# Substitutions in an antibody Fv against a Comamonadaceae H-NS histone family protein

Target, an H-NS histone family protein from Comamonadaceae: MAKELTLAELQAQIEELQNKAQAIIQAEKAGVIEGMKAQILQYGITASELGFKTSEAAKSAKASGAGKTATVPMYKNKDNEGETWHGGKGRLPLWLQAILKEIQKTKPEAGNPELKQWLDENGYKI

Starting Fv, numbered sequentially along each chain: VH: EVQLQQSGAELVKPGASVKLSCTASGFDITFWGLHWVKQRPEQGLEWIGRILARHDDTKYDPKFQGKATITADTSSNAAYLQLSSLTSEDTAVYFCARAFMGLPYWGQGTLVTVSS VL: DIVLTQSPASLAVSLGQRATISCRASESLYDDDYDRLHWYQQKPGQPPKLLIYRASTLESGIPTRFSGSGSRTDFTLTINPVEADDVATYYCQQDKTLPYAFGGGTKLEIK

In silico complex, binder last:
Amino acid sequence: MAKELTLAELQAQIEELQNKAQAIIQAEKAGVIEGMKAQILQYGITASELGFKTSEAAKSAKASGAGKTATVPMYKNKDNEGETWHGGKGRLPLWLQAILKEIQKTKPEAGNPELKQWLDENGYKI
Amino acid sequence: EVQLQQSGAELVKPGASVKLSCTASGFDITFWGLHWVKQRPEQGLEWIGRILARHDDTKYDPKFQGKATITADTSSNAAYLQLSSLTSEDTAVYFCARAFMGLPYWGQGTLVTVSS
Amino acid sequence: DIVLTQSPASLAVSLGQRATISCRASESLYDDDYDRLHWYQQKPGQPPKLLIYRASTLESGIPTRFSGSGSRTDFTLTINPVEADDVATYYCQQDKTLPYAFGGGTKLEIK
Repeated sequence: MAKELTLAELQAQIEELQNKAQAIIQAEKAGVIEGMKAQILQYGITASELGFKTSEAAKSAKASGAGKTATVPMYKNKDNEGETWHGGKGRLPLWLQAILKEIQKTKPEAGNPELKQWLDENGYKI
Repeated sequence: EVQLQQSGAELVKPGASVKLSCTASGFDITFWGLHWVKQRPEQGLEWIGRILARHDDTKYDPKFQGKATITADTSSNAAYLQLSSLTSEDTAVYFCARAFMGLPYWGQGTLVTVSS
Repeated sequence: DIVLTQSPASLAVSLGQRATISCRASESLYDDDYDRLHWYQQKPGQPPKLLIYRASTLESGIPTRFSGSGSRTDFTLTINPVEADDVATYYCQQDKTLPYAFGGGTKLEIK
């Protein structure tokens, strides 16, 4: 009995390990980013050479360190105005993950294109 | 599993109003838009409008503005189409449909006959 | 408003042959990597049935003898081979720009 973990104890251990992994990723990420920045500067690598859009986003990033949000938000949560999304690549905000999961009940292969279509049809586009 | 159940046929006089219902099962009408489509006897399909029930947001084809009123009742999971000032041009089958990537789900339709 | 023009208005095809139905849009239906053009089959006394969405994607449960092609303003529904069960009216529909619109329909018959 005391030798075996309960379901609740196993779930707590899984959660703890997940938190530790996330902390390690965050701690290492800063160094990786600095190394990438150094190489980008050293070789004069442009955003377009890395596969990013070169227009306003690349120009803004190079001209200003303060302008991290060079992209304009394309979508806003109608139930919580502080939650926005620029419509680009990267991790989906949690409010969008919930919507995408609901879409996936009908279309399991649904991704960002289908999510954008739902947002447009439901009036979330700014 | 997804079903749209429409109300029964209506026989009405010119100048009257009628309210048609479409009750959804297997999905939440606050998440999926509901559309209304008209089909006159032996004629094509005409898009009337749609409602996004979560925020009570309606859009209409301009030619139905003033003729059609689309509402929803989220507690009964149903949408409604009200047609006013009926004329013989309003004699048609009226369908409700659920959107997303086209209109994959349709009700069976409600026949409205306007007769003097 | 976007106008969808279907041709022909009616079509008679022998069993086992190919039927080709055209839909032309008054402006491009391309939006976010997809053409927002859909095809429906309707038999008398029944609601329309979705066959193809986004110009070329077959809806679940629809036989592979139905296919869609085209892009932007010119779209085609192909039925090959035509079977007796395919006697119906076929509609294209756009949902890119409000108000949404249907084509005028194409009636398929067996000759």

All structures and effects described here are model predictions, and none has been checked by experiment.

## Light Y100F

Light Y100F left predicted affinity essentially unchanged from the starting design. This CDR-L3 tyrosine had only grazed target E121, and phenylalanine made no lasting contact, so the hydroxyl appeared dispensable. Small gains and losses elsewhere brought no net benefit, and the starting design remained the current lead.

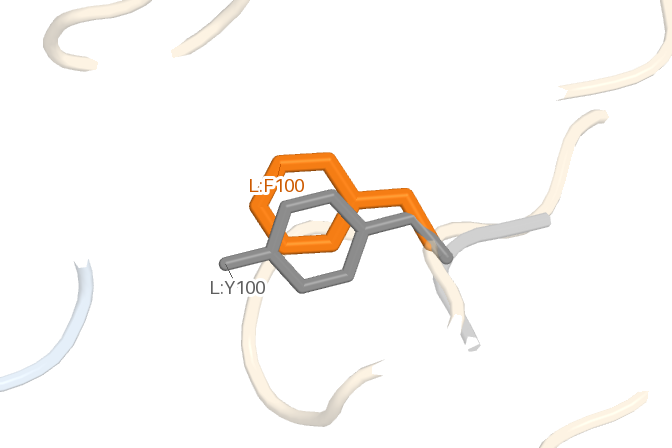
Light Y100F with no target residue near enough to draw, in the close-up colours of gray for the old side chain, orange for the new and blue for any target residues. The close-ups each come from a single predicted structure, whose polar contacts are dashed; the text goes by what most predictions agree on, which may be fewer bonds.

## Heavy F100Y + heavy Y105H + light Y53R + light Y100L

Predicted affinity decreased with these four substitutions, and the variant was dropped. Heavy F100, in CDR-H3, had rested against target I103, K107, E114 and W118, whereas the three replaced tyrosines had been marginal to the interface. A hydroxyl may have been awkward in that partly hydrophobic site, but the complex could not be modelled reliably and no substitution could be singled out.

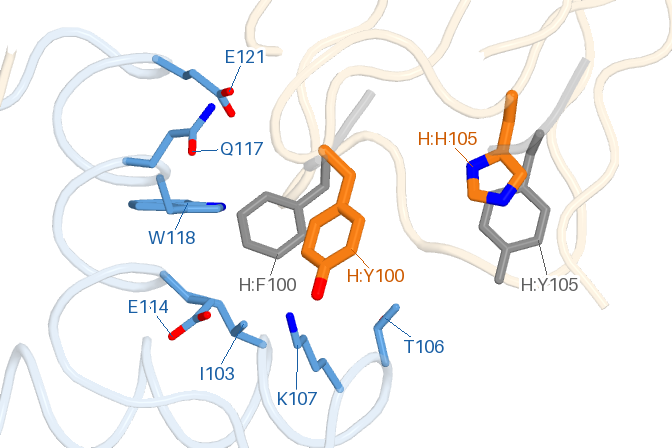
Heavy F100Y and heavy Y105H with target I103, T106, K107, E114, Q117, W118 and E121.

## Heavy M101V

Heavy M101V made little difference to predicted affinity and was not kept. The CDR-H3 methionine had lain against target K107 and E114, while the shorter valine only brushed K107 and Q117. Heavy H55 picked up contact with target Y124. The methionine's reach apparently contributed little.

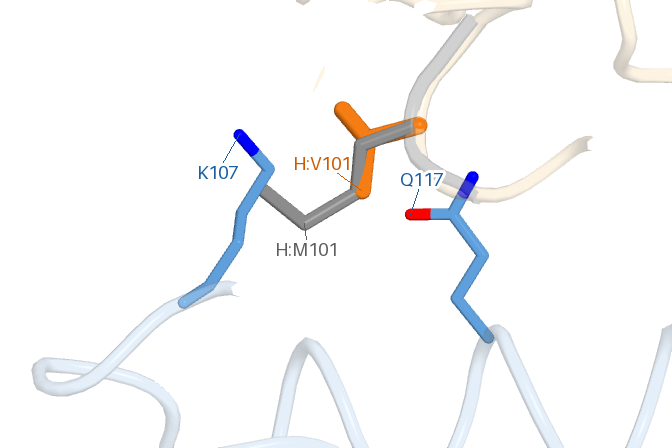
Heavy M101V beside target K107 and Q117.

## Light Y34H

With light Y34H, predicted affinity stayed about level. Tyrosine in CDR-L1 had leaned on target P113, a common pairing of aromatic ring and proline, and the smaller histidine hardly reached it. That contact seemed minor, and the current lead kept its tyrosine.

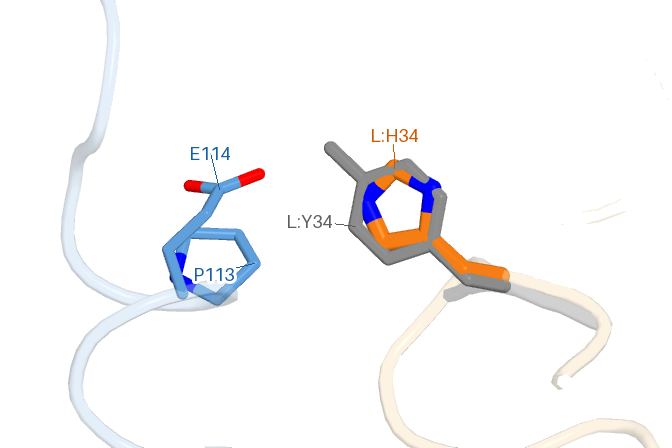
Light Y34H near target P113 and E114.

## Heavy L52M

Heavy L52M had no appreciable effect on predicted affinity. Leucine and methionine at this CDR-H2 position both sat against target N122, so a more flexible aliphatic chain found no new partner. The substitution was set aside.

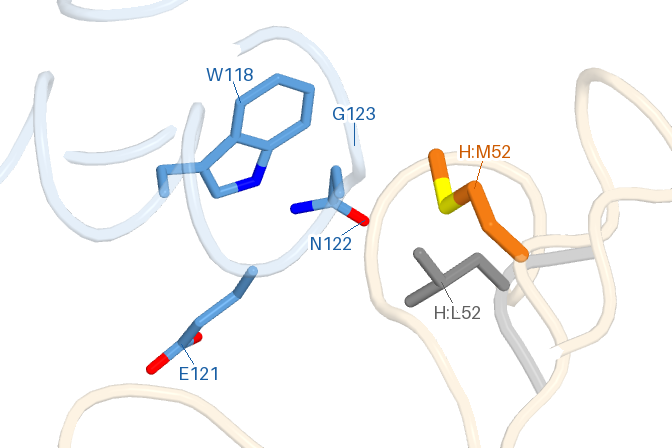
Heavy L52M with target W118, E121, N122 and G123.

## Heavy L52Y

Heavy L52Y increased predicted affinity, and this variant became the current lead. Where leucine had met only target N122, tyrosine also reached W118 and Y124 and hydrogen-bonded to Y124. Heavy R50 gained a hydrogen bond to the backbone of target E121 and heavy M101 met target Q117, although heavy W32 lost touch with target T106. A broad ring with a polar tip probably suited this mixed aromatic and polar surface better than either aliphatic chain.

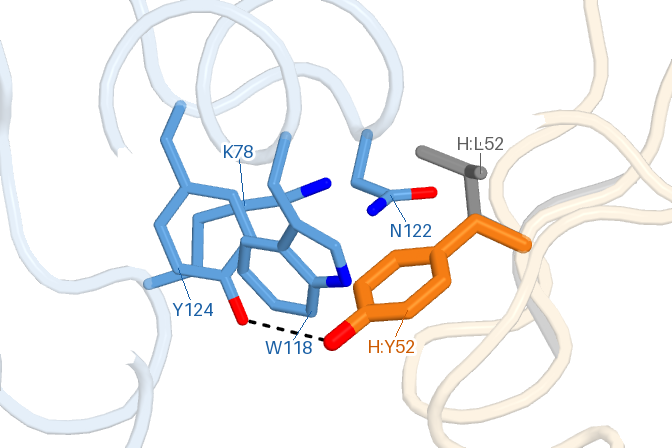
Heavy L52Y among target K78, W118, N122 and Y124.

## Heavy H55W

Predicted affinity fell with heavy H55W, so histidine was retained. In CDR-H2 it had touched target K78 and hydrogen-bonded to D79. Tryptophan contacted both loop residues but lacked that bond. Heavy Y52 also lost its hold on target Y124, heavy R50 lost its backbone bond, and light D32 came near the like-charged target D120. The larger ring may have disturbed the arrangement that accompanied Y52.

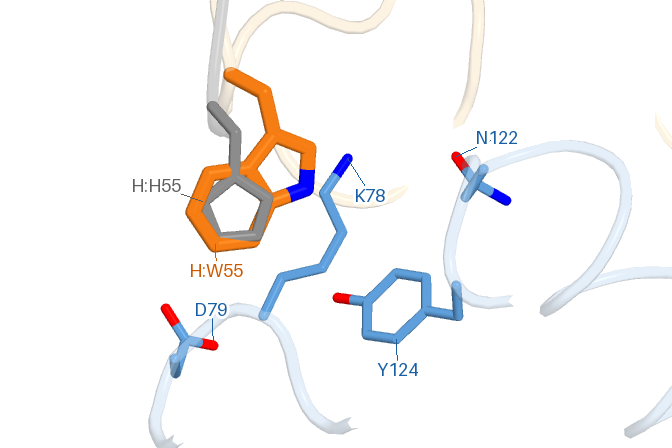
Heavy H55W with target K78, D79, N122 and Y124.

## Heavy L103F

Heavy L103F produced an increase in predicted affinity and joined heavy L52Y in the current lead. Neither side chain at this CDR-H3 position engaged the target consistently, so direct contact did not explain the result. Elsewhere, heavy F100 settled against target K107, light D32 formed a salt bridge with target K116, and light D95 hydrogen-bonded to target Q117, while heavy M101 left Q117. Phenylalanine may have acted indirectly by supporting the binding loops.

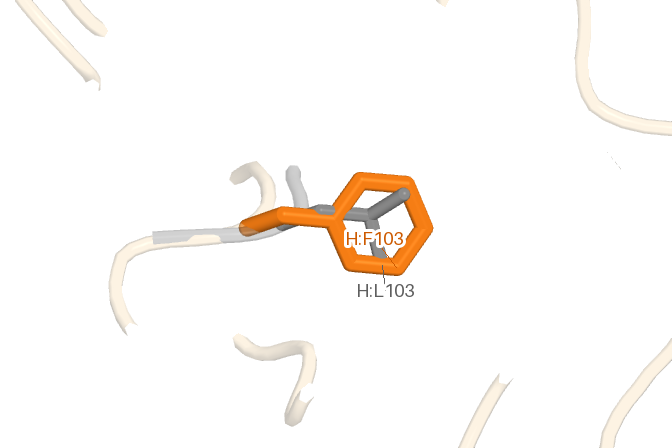
Heavy L103F, with no target residue close enough to be drawn.

## Light R36F

Light R36F decreased predicted affinity and was rejected. In the current lead, this CDR-L1 arginine lay along target Q117 and formed a salt bridge with D120. Phenylalanine preserved the Q117 contact but could not pair with a charge. Although light D31 no longer sat near target D120, the lost positive charge probably mattered more beside this acidic stretch of helix.

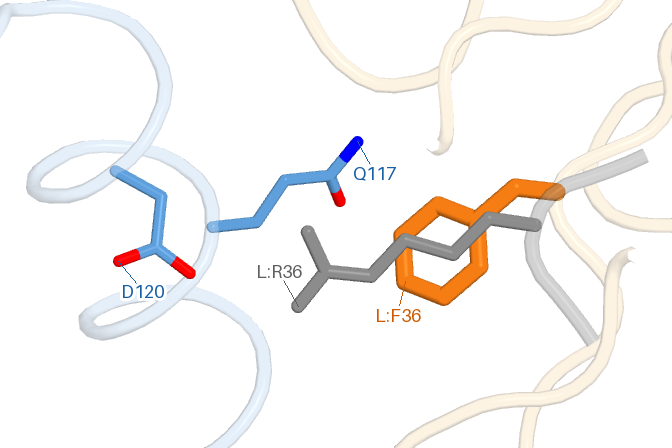
Light R36F next to target Q117 and D120.

## Heavy W32Y

A large decrease in predicted affinity followed heavy W32Y, and tryptophan stayed. It had spanned target I103 and W118 from CDR-H1, whereas tyrosine reached only W118. The variant also lost the contacts of heavy F100 with target K107, light D32 with target K116 and light D95 with target Q117. New contacts from heavy H55 and M101 did not compensate. The wide indole seemed necessary to cover the hydrophobic patch and perhaps to seat the whole Fv.

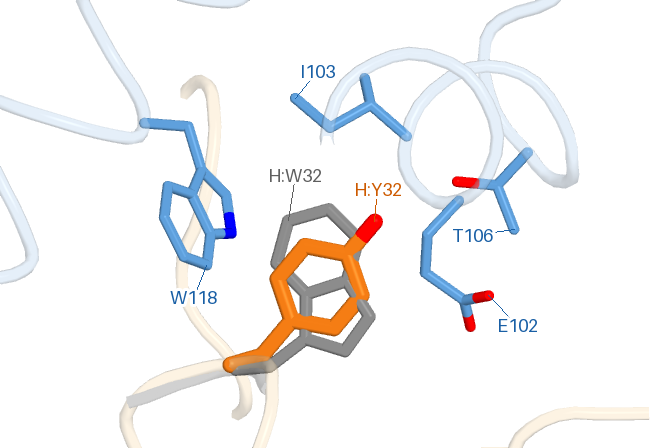
Heavy W32Y with target E102, I103, T106 and W118.

## Heavy Y52I

Heavy Y52I lowered predicted affinity and was not adopted. Isoleucine touched only target N122, giving up tyrosine's contacts with W118 and Y124, including the hydrogen bond. Heavy R50 lost its bond to the target E121 backbone, and a new contact between heavy H55 and target Y124 did not make up the difference. Like leucine and methionine, isoleucine apparently could not cover the surface that tyrosine did.

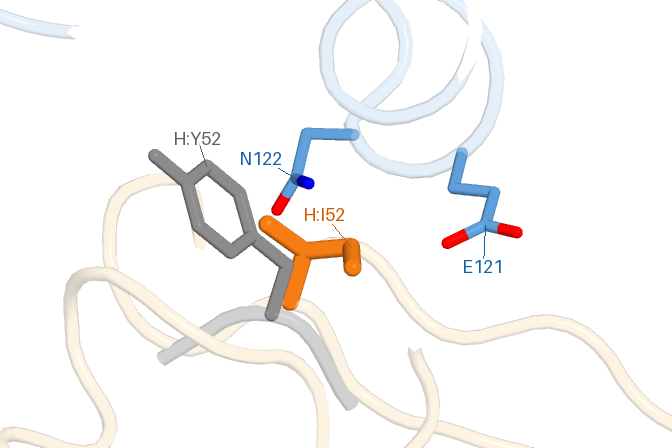
Heavy Y52I beside target E121 and N122.

## Light D95S

Predicted affinity was much the same after light D95S, which was not carried forward. The CDR-L3 aspartate had hydrogen-bonded to target Q117 while sitting near the negatively charged E121. Serine only skimmed both, so the lost bond and the relieved repulsion may have cancelled.

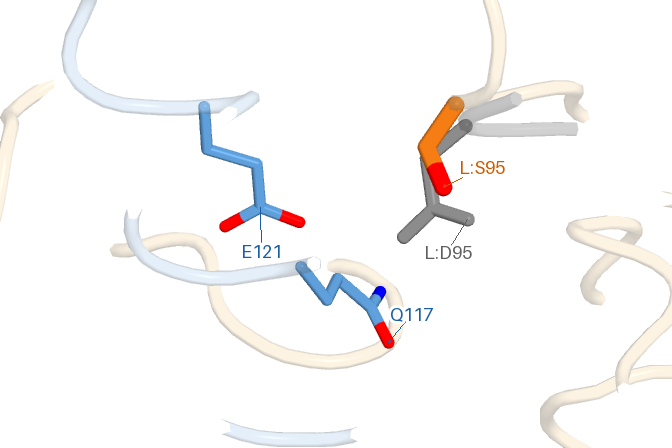
Light D95S near target Q117 and E121.

## Heavy D28S + heavy G33A + heavy M101L + light D31R

Together, these substitutions increased predicted affinity, and all four entered the current lead. In CDR-H1, heavy position 28 still had no stable target contact and position 33 still only grazed target N122. Heavy L101 met target K107 as methionine had. In CDR-L1, light D31R replaced repulsion from target D120 with a salt bridge, though it placed a positive charge near target K125. That charge reversal was a plausible contributor, but no variant isolated it.

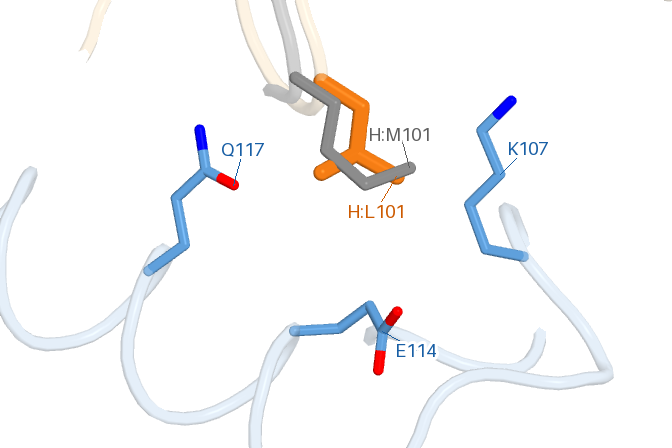
Heavy M101L with target K107, E114 and Q117.

## Heavy F31Y + heavy D57K + light Y53D + light R54E

Predicted affinity decreased sharply with this combination, leaving the current lead in place. Heavy F31, in CDR-H1, had nestled among target I99, E102, I103 and W118. Heavy D57 in CDR-H2 and light R54 in CDR-L2 had formed salt bridges with target K78 and E114, respectively, while light Y53, in the framework, had scarcely met target K107. Reversing both paired charges could have caused repulsion, and a hydroxyl may have suited the hydrophobic site poorly. With no dependable structure for the variant, these causes could not be separated.

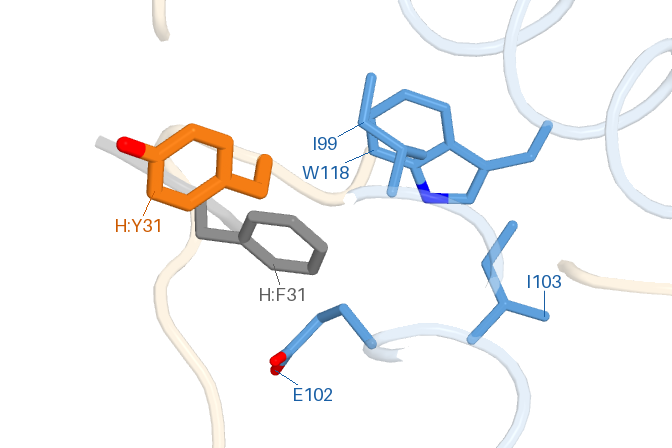
Heavy F31Y with target I99, E102, I103 and W118.

## The best design and what the target favors

The best design carried heavy D28S + G33A + L52Y + M101L + L103F and light D31R. Its interface was modelled with confidence, and its predicted affinity was far higher than at the start.

Final sequence: VH: EVQLQQSGAELVKPGASVKLSCTASGFSITFWALHWVKQRPEQGLEWIGRIYARHDDTKYDPKFQGKATITADTSSNAAYLQLSSLTSEDTAVYFCARAFLGFPYWGQGTLVTVSS VL: DIVLTQSPASLAVSLGQRATISCRASESLYRDDYDRLHWYQQKPGQPPKLLIYRASTLESGIPTRFSGSGSRTDFTLTINPVEADDVATYYCQQDKTLPYAFGGGTKLEIK

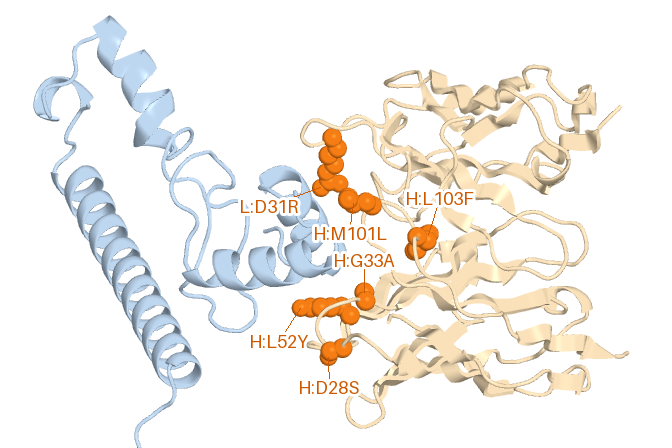
The whole final complex, with the target pale blue, the binder pale orange and side chains that differ from the start as orange spheres.

The predictions favored aromatic coverage of the helical surface around target I103 and W118. Heavy F31, W32 and F100 supplied it, with the F31 backbone also hydrogen-bonding to W118. The case for W32 was clearest, since F31 and F100 were changed only in combinations. Heavy 52 did best as a tyrosine reaching target W118, N122 and Y124, heavy 55 as a histidine bonding to target D79, and heavy 103 as phenylalanine despite its lack of steady contact.

Around this core, the models favored complementary charges: arginine at light 36, and possibly light 31, near target D120, light R54 opposite target E114, heavy R54 opposite target D79, and aspartates at heavy 57 and light 32 facing target K78 and K116. Light 34, 95 and 100 and heavy 101 tolerated the single substitutions tried. The predictions argued against shrinking heavy W32, enlarging heavy H55, making heavy 52 aliphatic or removing the charge of light R36, and more tentatively against reversing established salt bridges.